# Building a nanobody against the strand face of a DUF2218 domain

The most distinctive residue at this site is a tryptophan, lying on a strand beside a tyrosine and a lysine, with acidic side chains close by. The target is a DUF2218 domain-containing protein from an unclassified member of the Porticoccaceae, and the binder is a nanobody. Everything here, poses and outcomes alike, was inferred from computed structures, and nothing was measured at the bench.

Target sequence: MQIATSCFETLKAISYLKKFCRHFAHKLPTKFDHTGGYVDFPFGDCWLRIKGNVITIRLEAETSDSLAKMEGVVGSHMERFAFRDEVKLSWVRQ
Starting nanobody: EVQLQASGGGLVQPGGSLRLSCAASGIISRLIYMSWYRQAPGKQREVVATIFRNGFIIYQDSVEGRFTISRDMAKNTVYLQMNSLKPEDTAVYFCNAYVGRGDRKEYWGQGTQVTVSS

The two are predicted to dock like this:
Amino acid sequence: MQIATSCFETLKAISYLKKFCRHFAHKLPTKFDHTGGYVDFPFGDCWLRIKGNVITIRLEAETSDSLAKMEGVVGSHMERFAFRDEVKLSWVRQ
Amino acid sequence: EVQLQASGGGLVQPGGSLRLSCAASGIISRLIYMSWYRQAPGKQREVVATIFRNGFIIYQDSVEGRFTISRDMAKNTVYLQMNSLKPEDTAVYFCNAYVGRGDRKEYWGQGTQVTVSS
């Protein structure tokens, strides 16, 4: 199991989580509320959680290549939804 | 393949309590979440509560504060403690499980009837 984590602080945490999960719910198994969510990507699991004003994203994949793909897809989508905050995600591998 | 066995339904008075149980068996290594759903006569099935592998929990607004979902990981069993029951909680309750990649399939148990009547 390969794991990567990223987090960032924003006053719009709930809005960004909802935009992210709603976008993927059209195509992928997704469940979420205002405190967290889960998206089942073909190449891994994406977990989102909000504590205070911090969104934490945890990615889980079988291989390092799949994890890198997850980082790319999840990163680009979240950065697009959080454009006004100029968010850039950096990933910590475990 | 996952098999789900739900139990604990019954007839109670308004304000009463019930505890539903759902045991999961079979190939559960990729189990992502388990949920309780309910379906009242003539209505669509609706999710009541979900517990995820990582402990994250989601409740339907109408039951939050009255219902508690919990899990015994050793028994692979999920519970729904239903307190302060109202007539509008009357429904058949279903246990559901989602298995992630490799299967990507929802599994359903048989329903258990909950009736809240004065």

Numbering runs sequentially along each chain, not by an antibody scheme. The tryptophan is the target's Trp47, and its neighbors are Tyr38 and Lys31. In the starting model, the nanobody's Ile32 (CDR1) and Phe52 (CDR2) packed on this patch, while Phe56 and Ile58 (CDR2) lay along target residues 32 to 37. Arg53 (CDR2) paired with the target's Asp45 and Glu60, and Tyr98, Arg101 and Arg104 (CDR3) gathered around its Asp40.

## Isoleucine 32 and phenylalanine 52 to leucine, arginine 101 and arginine 104 to lysine

Made together on the starting design, these swaps were predicted to weaken binding by a wide margin, so the start remained the incumbent. Ile32 and Phe52 had covered the target's Tyr38 and Trp47, and both arginines had formed salt bridges with its Asp40. Lysine keeps the positive charge but has a smaller polar head, which may have served the acidic patch less well. The mutant gave no trustworthy pose, so the four swaps could not be separated.

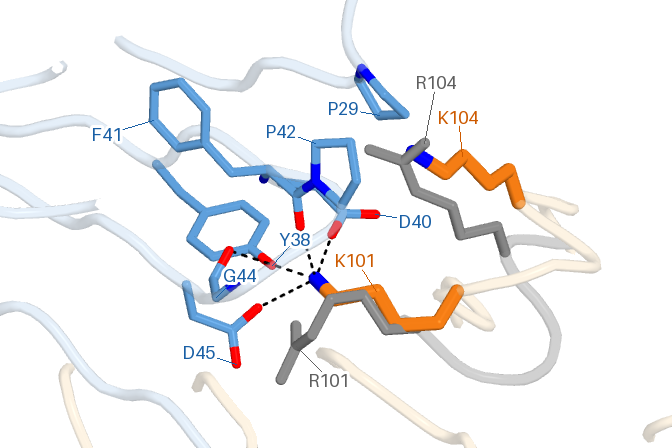
Arginine 101 to lysine and arginine 104 to lysine near the target's Asp40 and Asp45, with the old side chains gray, the new ones orange and the target's residues blue. Dashes in these pictures mark polar contacts in a single prediction; the text counts only contacts that most of the models share.

## Phenylalanine 52 to leucine, phenylalanine 56 to histidine, glycine 102 to arginine

This mutant of the starting design was predicted to strengthen binding, and it became the incumbent. Leu52 kept its packing on the target's Trp47 but gave up Lys31 and Tyr38. His56 still lay against Asp33, Thr35 and Gly36, and added hydrogen bonds to Asp33 and to the backbone of Gly36. Arg102, in CDR3, made no steady contact. A polar ring at 56 probably suited this polar stretch better than a greasy one, though the gain belongs to the set.

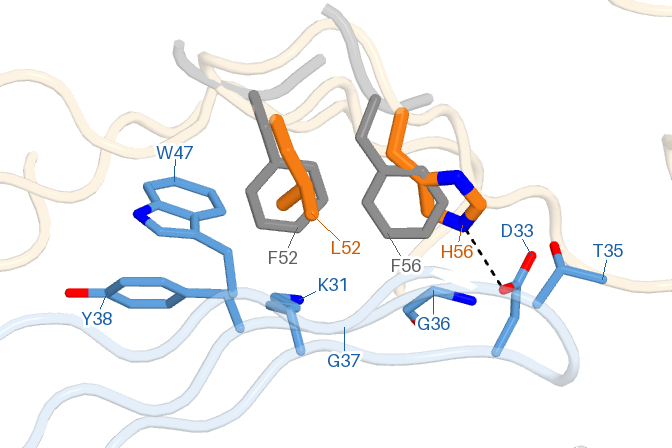
Phenylalanine 56 to histidine and phenylalanine 52 to leucine, with the target's Asp33, Gly36, Tyr38 and Trp47 among the residues drawn.

## Serine 35 to isoleucine, isoleucine 58 to proline, tyrosine 98 to glutamate

The combination was predicted to weaken binding severely, and the incumbent stayed. Ser35, in CDR1, had only grazed the target's Lys31. Ile58 had packed on Lys31, Phe32 and Asp33, while Tyr98 had rested on Pro29 and hydrogen-bonded to Asp40. Glutamate at 98 would put a negative charge near that aspartate, a likely source of repulsion. With no reliable pose for the mutant, the blame could not be divided.

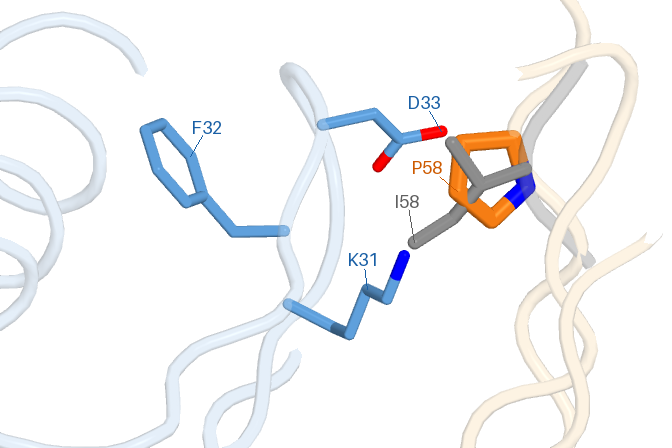
Isoleucine 58 to proline, laid onto the earlier design's pose, near the target's Lys31, Phe32 and Asp33.

## Tyrosine 33 to histidine, serine 35 to aspartate, leucine 52 to serine, isoleucine 58 to valine

These four swaps on the incumbent were predicted to weaken binding greatly, and it was kept. Before them, Tyr33 (CDR1) packed on the target's Lys31, Leu52 on Trp47, and Ile58 on Lys31, Phe32 and Asp33. Serine is small and polar, so it probably offered Trp47 too little hydrophobic surface. The model did not settle on a pose, leaving the effect of each swap open.

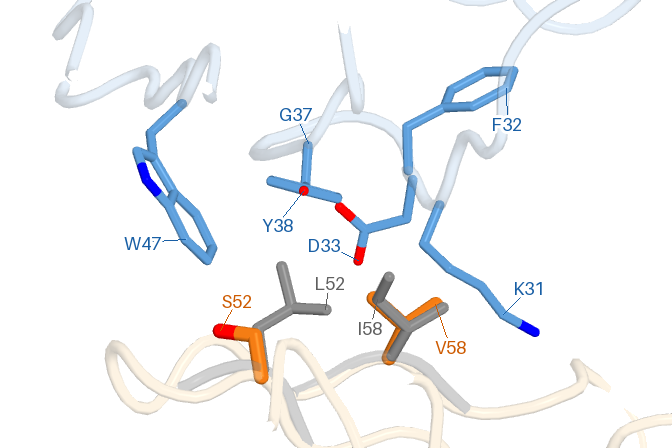
Isoleucine 58 to valine and leucine 52 to serine, laid onto the earlier design's pose, with the target's Lys31, Phe32 and Trp47 among the residues drawn.

## Histidine 56 to aspartate, isoleucine 58 to threonine, tyrosine 98 to valine

Binding was predicted to weaken by a large amount in this mutant, and the incumbent held its place. His56 had hydrogen-bonded to the target's Asp33, so an aspartate there probably set two negative charges against each other. Threonine 58 and valine 98 were also smaller than the residues they replaced, which had packed on Phe32 and Pro29 respectively. The pose was again too uncertain to show new contacts or single out a swap.

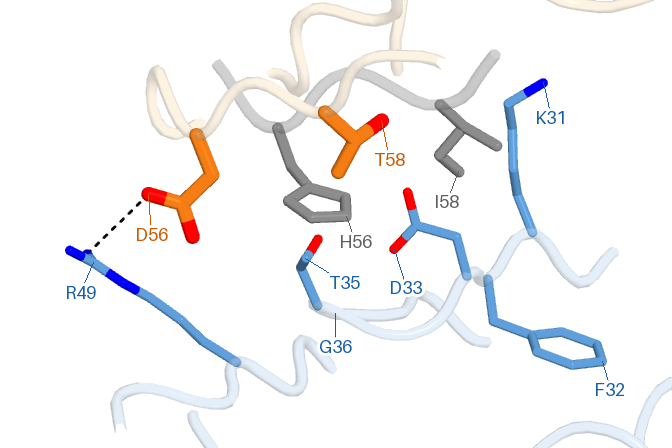
Histidine 56 to aspartate and isoleucine 58 to threonine, with the target's Asp33, Thr35 and Arg49 among the residues drawn.

## Threonine 50 to valine, isoleucine 57 to serine, tyrosine 98 to glutamate, glycine 100 to alanine

Applied to the same incumbent, this set was predicted to weaken binding heavily and was dropped. Thr50, Ile57 and Gly100 had each made only slight contact, with the target's Lys31, Asp33 and Asp40 in turn. Tyr98 had the most to lose, namely its packing on Pro29 and its hydrogen bond to Asp40. Glutamate's charge beside Asp40 is the likeliest problem, but no dependable pose emerged to test that.

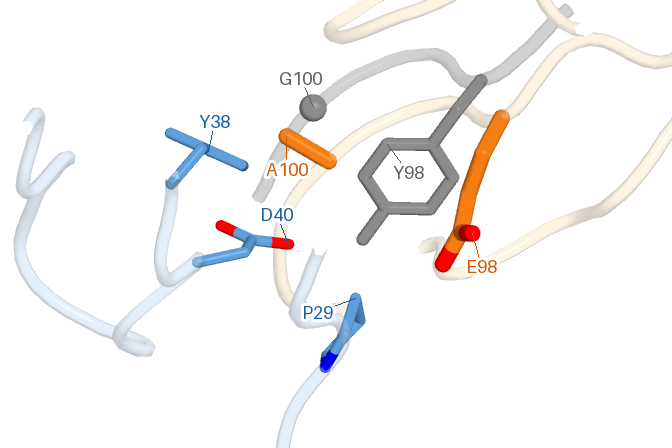
Tyrosine 98 to glutamate and glycine 100 to alanine near the target's Pro29, Tyr38 and Asp40.

## Tyrosine 33 and leucine 52 to phenylalanine, asparagine 54 to aspartate, arginine 102 to glycine

Predicted binding was essentially unchanged here, and the incumbent stayed. Phe33 packed on the target's Lys31 just as Tyr33 had. Phe52 regained Lys31 and Tyr38 while keeping Trp47, and Asp54 exchanged its packing on Trp47 for a salt bridge with Arg49. In return, His56 lost its contacts with Asp33 and its bond to the backbone of Gly36, though it gained Thr35 and Arg49. These gains and losses may have roughly cancelled.

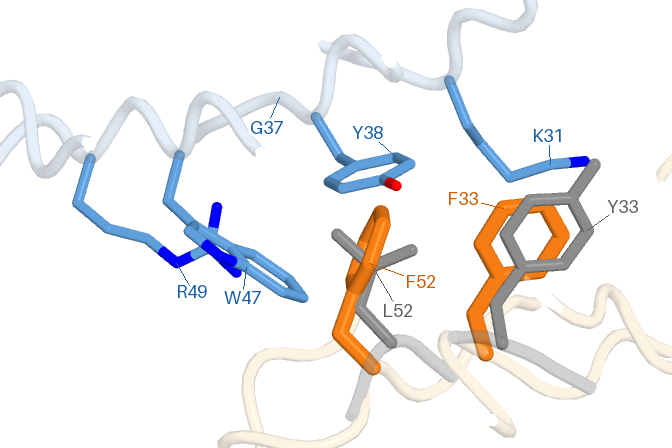
Leucine 52 to phenylalanine and tyrosine 33 to phenylalanine, with the target's Lys31, Tyr38 and Trp47 among the residues drawn.

## Leucine 52 to methionine, arginine 53 to tryptophan, arginine 101 to tyrosine, arginine 104 to leucine

This mutant was predicted to weaken binding by a wide margin, so the incumbent survived. Met52 actually touched more of the target, reaching Lys31, Gly37, Tyr38 and Trp47. Trp53, however, lost the salt bridge with Glu60, Tyr101 lost the one with Asp45, and Leu104 lost the one with Asp40. The nanobody's Arg30 picked up Asp45 and Glu60 instead. Removing three positive charges from an acidic site probably cost more than the added packing returned.

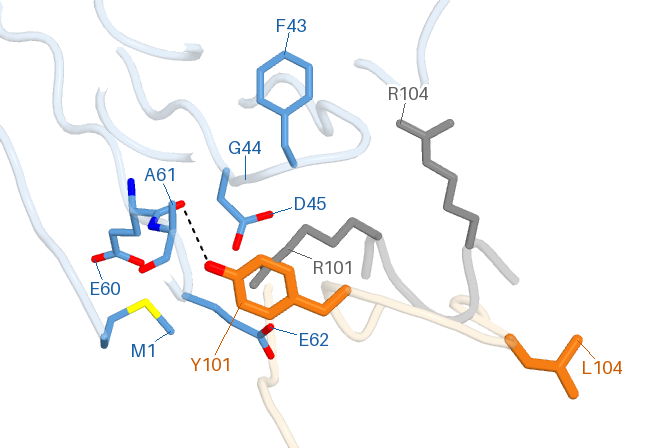
Arginine 101 to tyrosine and arginine 104 to leucine, with the target's Asp45, Glu60 and Glu62 among the residues drawn.

## Asparagine 54 to aspartate

Tested alone on the incumbent, this CDR2 swap was predicted to leave binding about the same, and it was not carried forward. Asn54 had packed on the target's Trp47, whereas Asp54 formed a salt bridge with Arg49. His56 moved toward Arg49 as well, losing its packing on Asp33 and its bond to the backbone of Gly36. The new charge pairing was probably offset by those losses.

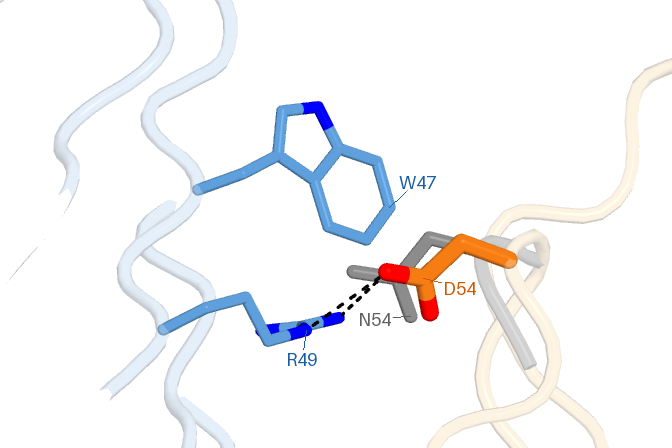
Asparagine 54 to aspartate near the target's Trp47 and Arg49.

## Isoleucine 28 to valine, isoleucine 32 to threonine, asparagine 54 to aspartate, isoleucine 58 to leucine

Together, these swaps were predicted to strengthen binding, and the mutant became the new incumbent. Leu58 kept the target's Lys31, Phe32 and Asp33 and added Gly36. Thr32 held Tyr38 but let go of Trp47, while Tyr33 and Leu52 both gained packing on Tyr38. Asp54 again paired with Arg49, and Val28 (CDR1) made no steady contact. Broader hydrophobic cover may have helped. Since aspartate 54 alone had changed little, the gain came from the other swaps or from the combination.

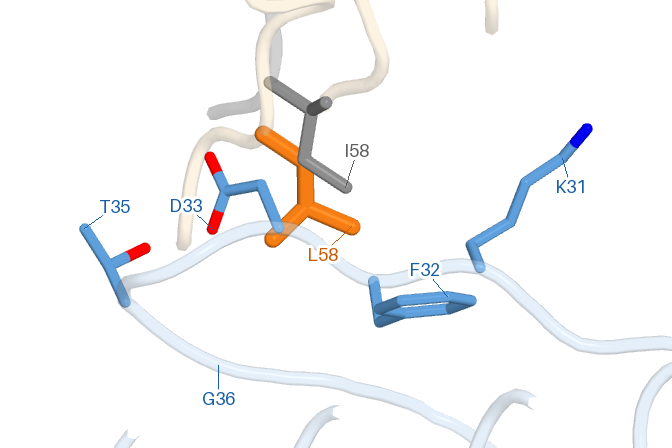
Isoleucine 58 to leucine, with the target's Lys31, Phe32, Asp33 and Gly36 among the residues drawn.

## Leucine 52 to aspartate, leucine 58 to arginine, glycine 100 to serine, arginine 101 to lysine

This mutant of the new incumbent was predicted to weaken binding drastically and went no further. Leu52 had packed on the target's Tyr38 and Trp47, and Leu58 on Lys31, Phe32, Asp33 and Gly36. Placing charged side chains at two greasy contacts probably did harm, and arginine 58 would also sit near the like-charged Lys31. The pose was unreliable, so the shares of serine 100 and lysine 101 stayed unknown.

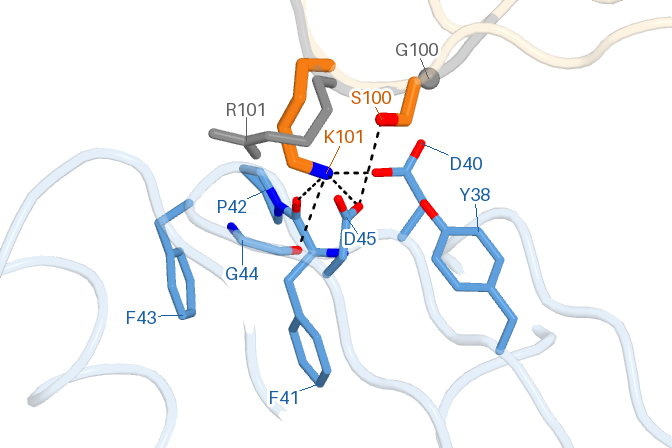
Arginine 101 to lysine and glycine 100 to serine, with the target's Asp40, Pro42 and Asp45 among the residues drawn.

## Threonine 32 to isoleucine, arginine 53 to tryptophan, leucine 58 to asparagine, tyrosine 98 to histidine

The set was predicted to weaken binding by a large margin, and the incumbent stood. Ile32 still packed on the target's Tyr38. Trp53 lost the salt bridge with Glu60 and most of its contact with Trp47. Asn58 gained a hydrogen bond to Asp33 but gave up Lys31, Phe32 and Gly36, and His98 no longer packed on Asp40. The lost charge pair and hydrophobic cover probably mattered, in proportions the set cannot reveal.

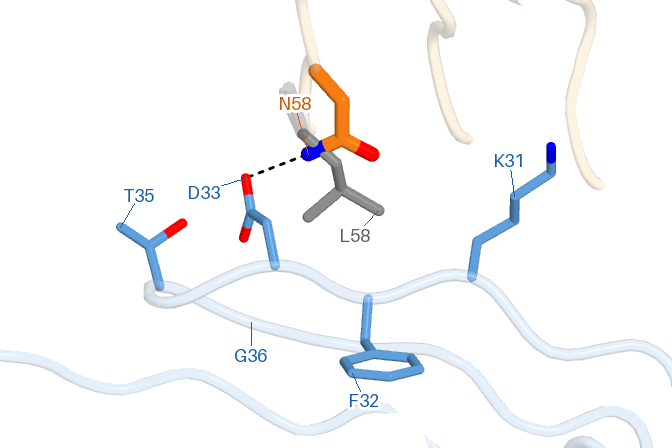
Leucine 58 to asparagine, with the target's Lys31, Phe32, Asp33 and Gly36 among the residues drawn.

## Threonine 32 to alanine

This single CDR1 swap was predicted to weaken binding greatly, and the incumbent was retained. Both Thr32 and Ala32 packed on the target's Tyr38, and no other contact changed. Alanine is smaller and lacks the hydroxyl, but the modelled contacts do not explain so large a drop.

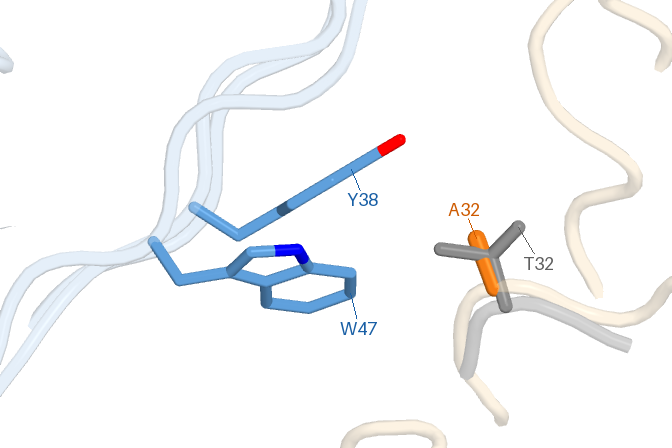
Threonine 32 to alanine near the target's Tyr38 and Trp47.

## Isoleucine 57 to proline

Also made alone, this CDR2 swap was predicted to strengthen binding, and it became the incumbent. Residue 57 only brushed the target's Asp33 and Thr35, before and after, and His56 lost its packing on Thr35. The contacts therefore do not account for the gain. Proline restricts the backbone, which may have steadied the loop, but the model offers no direct evidence of that.

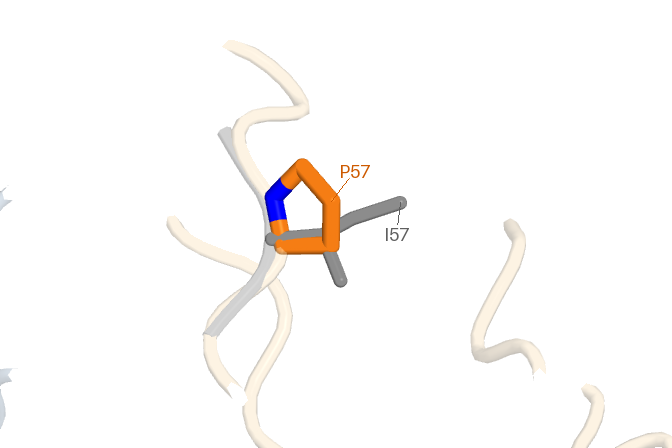
Isoleucine 57 to proline, with no target residue close enough to be drawn.

## Leucine 52 and histidine 56 to phenylalanine, arginine 102 to glycine

On the proline-bearing incumbent, this mutant was predicted to weaken binding, plainly though not drastically, and was set aside. Phe52 kept the target's Tyr38 but lost Trp47. Phe56 packed on Thr35, Gly36 and Arg49, yet it could not replace histidine's hydrogen bonds to Thr35 and Arg49. That lost polarity is a plausible cause. Arg102 had only grazed Glu62, and Gly102 made no steady contact.

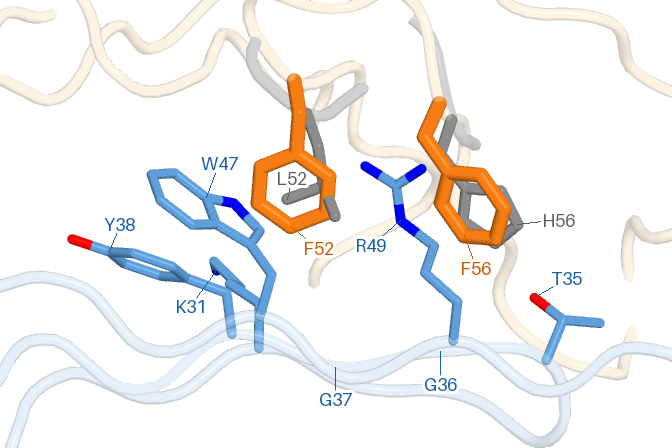
Histidine 56 to phenylalanine and leucine 52 to phenylalanine, with the target's Thr35, Tyr38, Trp47 and Arg49 among the residues drawn.

## Serine 35 to phenylalanine, arginine 53 to tyrosine, leucine 58 to glycine

These swaps were predicted to weaken binding severely, leaving the incumbent in place. Arg53 had packed on the target's Trp47 and paired with Glu60, and tyrosine cannot supply that positive charge. Glycine 58 had no side chain to cover Lys31, Phe32, Asp33 and Gly36, which probably hurt too. No convincing pose was available to weigh one swap against another.

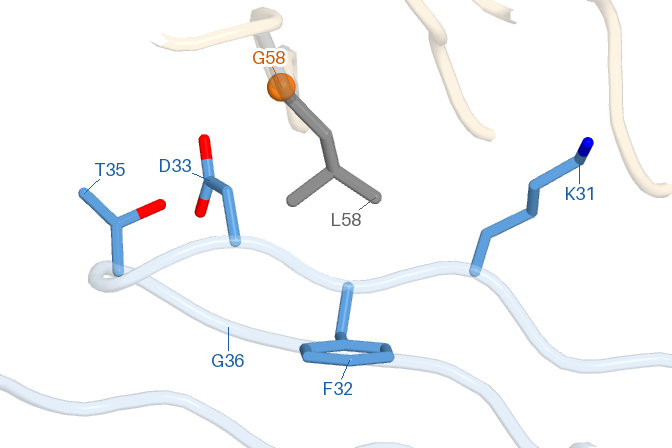
Leucine 58 to glycine, laid onto the earlier design's pose, with the target's Lys31, Phe32 and Asp33 among the residues drawn.

## The best design and what this target wants

The best design overall was the isoleucine 57 to proline mutant, predicted to bind far better than the start.

Final nanobody: EVQLQASGGGLVQPGGSLRLSCAASGIVSRLTYMSWYRQAPGKQREVVATILRDGHPLYQDSVEGRFTISRDMAKNTVYLQMNSLKPEDTAVYFCNAYVGRRDRKEYWGQGTQVTVSS

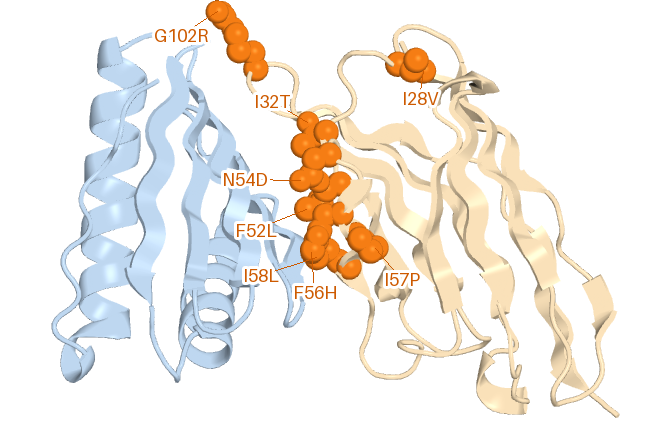
The whole final complex, with the target pale blue, the binder pale orange and the side chains that differ from the start shown as orange spheres.

The predictions favored a binder that matched greasy cover to the target's Tyr38, Trp47 and Phe32, and positive charge to its acids. At position 58, leucine was the best residue seen. Proline, valine, threonine, arginine, asparagine and glycine all appeared in mutants that fell far, though never alone. At 52, leucine served well in the final setting, and phenylalanine ranged from neutral to worse within sets. Serine and aspartate there are best avoided.

Arginine was worth keeping at 53, 101 and 104, facing the target's Glu60, Asp45 and Asp40. Every set that replaced one was predicted to bind far worse, even when lysine kept the charge at 101 or 104. Tyrosine 98 deserved similar caution, especially against glutamate beside Asp40. Histidine looked better than phenylalanine or aspartate at 56, where it could hydrogen-bond, though that too rests on grouped swaps.

The single swaps gave the cleanest lessons. Threonine 32 should not become alanine, proline 57 helped, and aspartate 54 was neutral by itself despite its salt bridge with Arg49. The first two had no clear explanation in the contacts, a reminder that counting touches at this site does not settle how a design will be predicted to fare.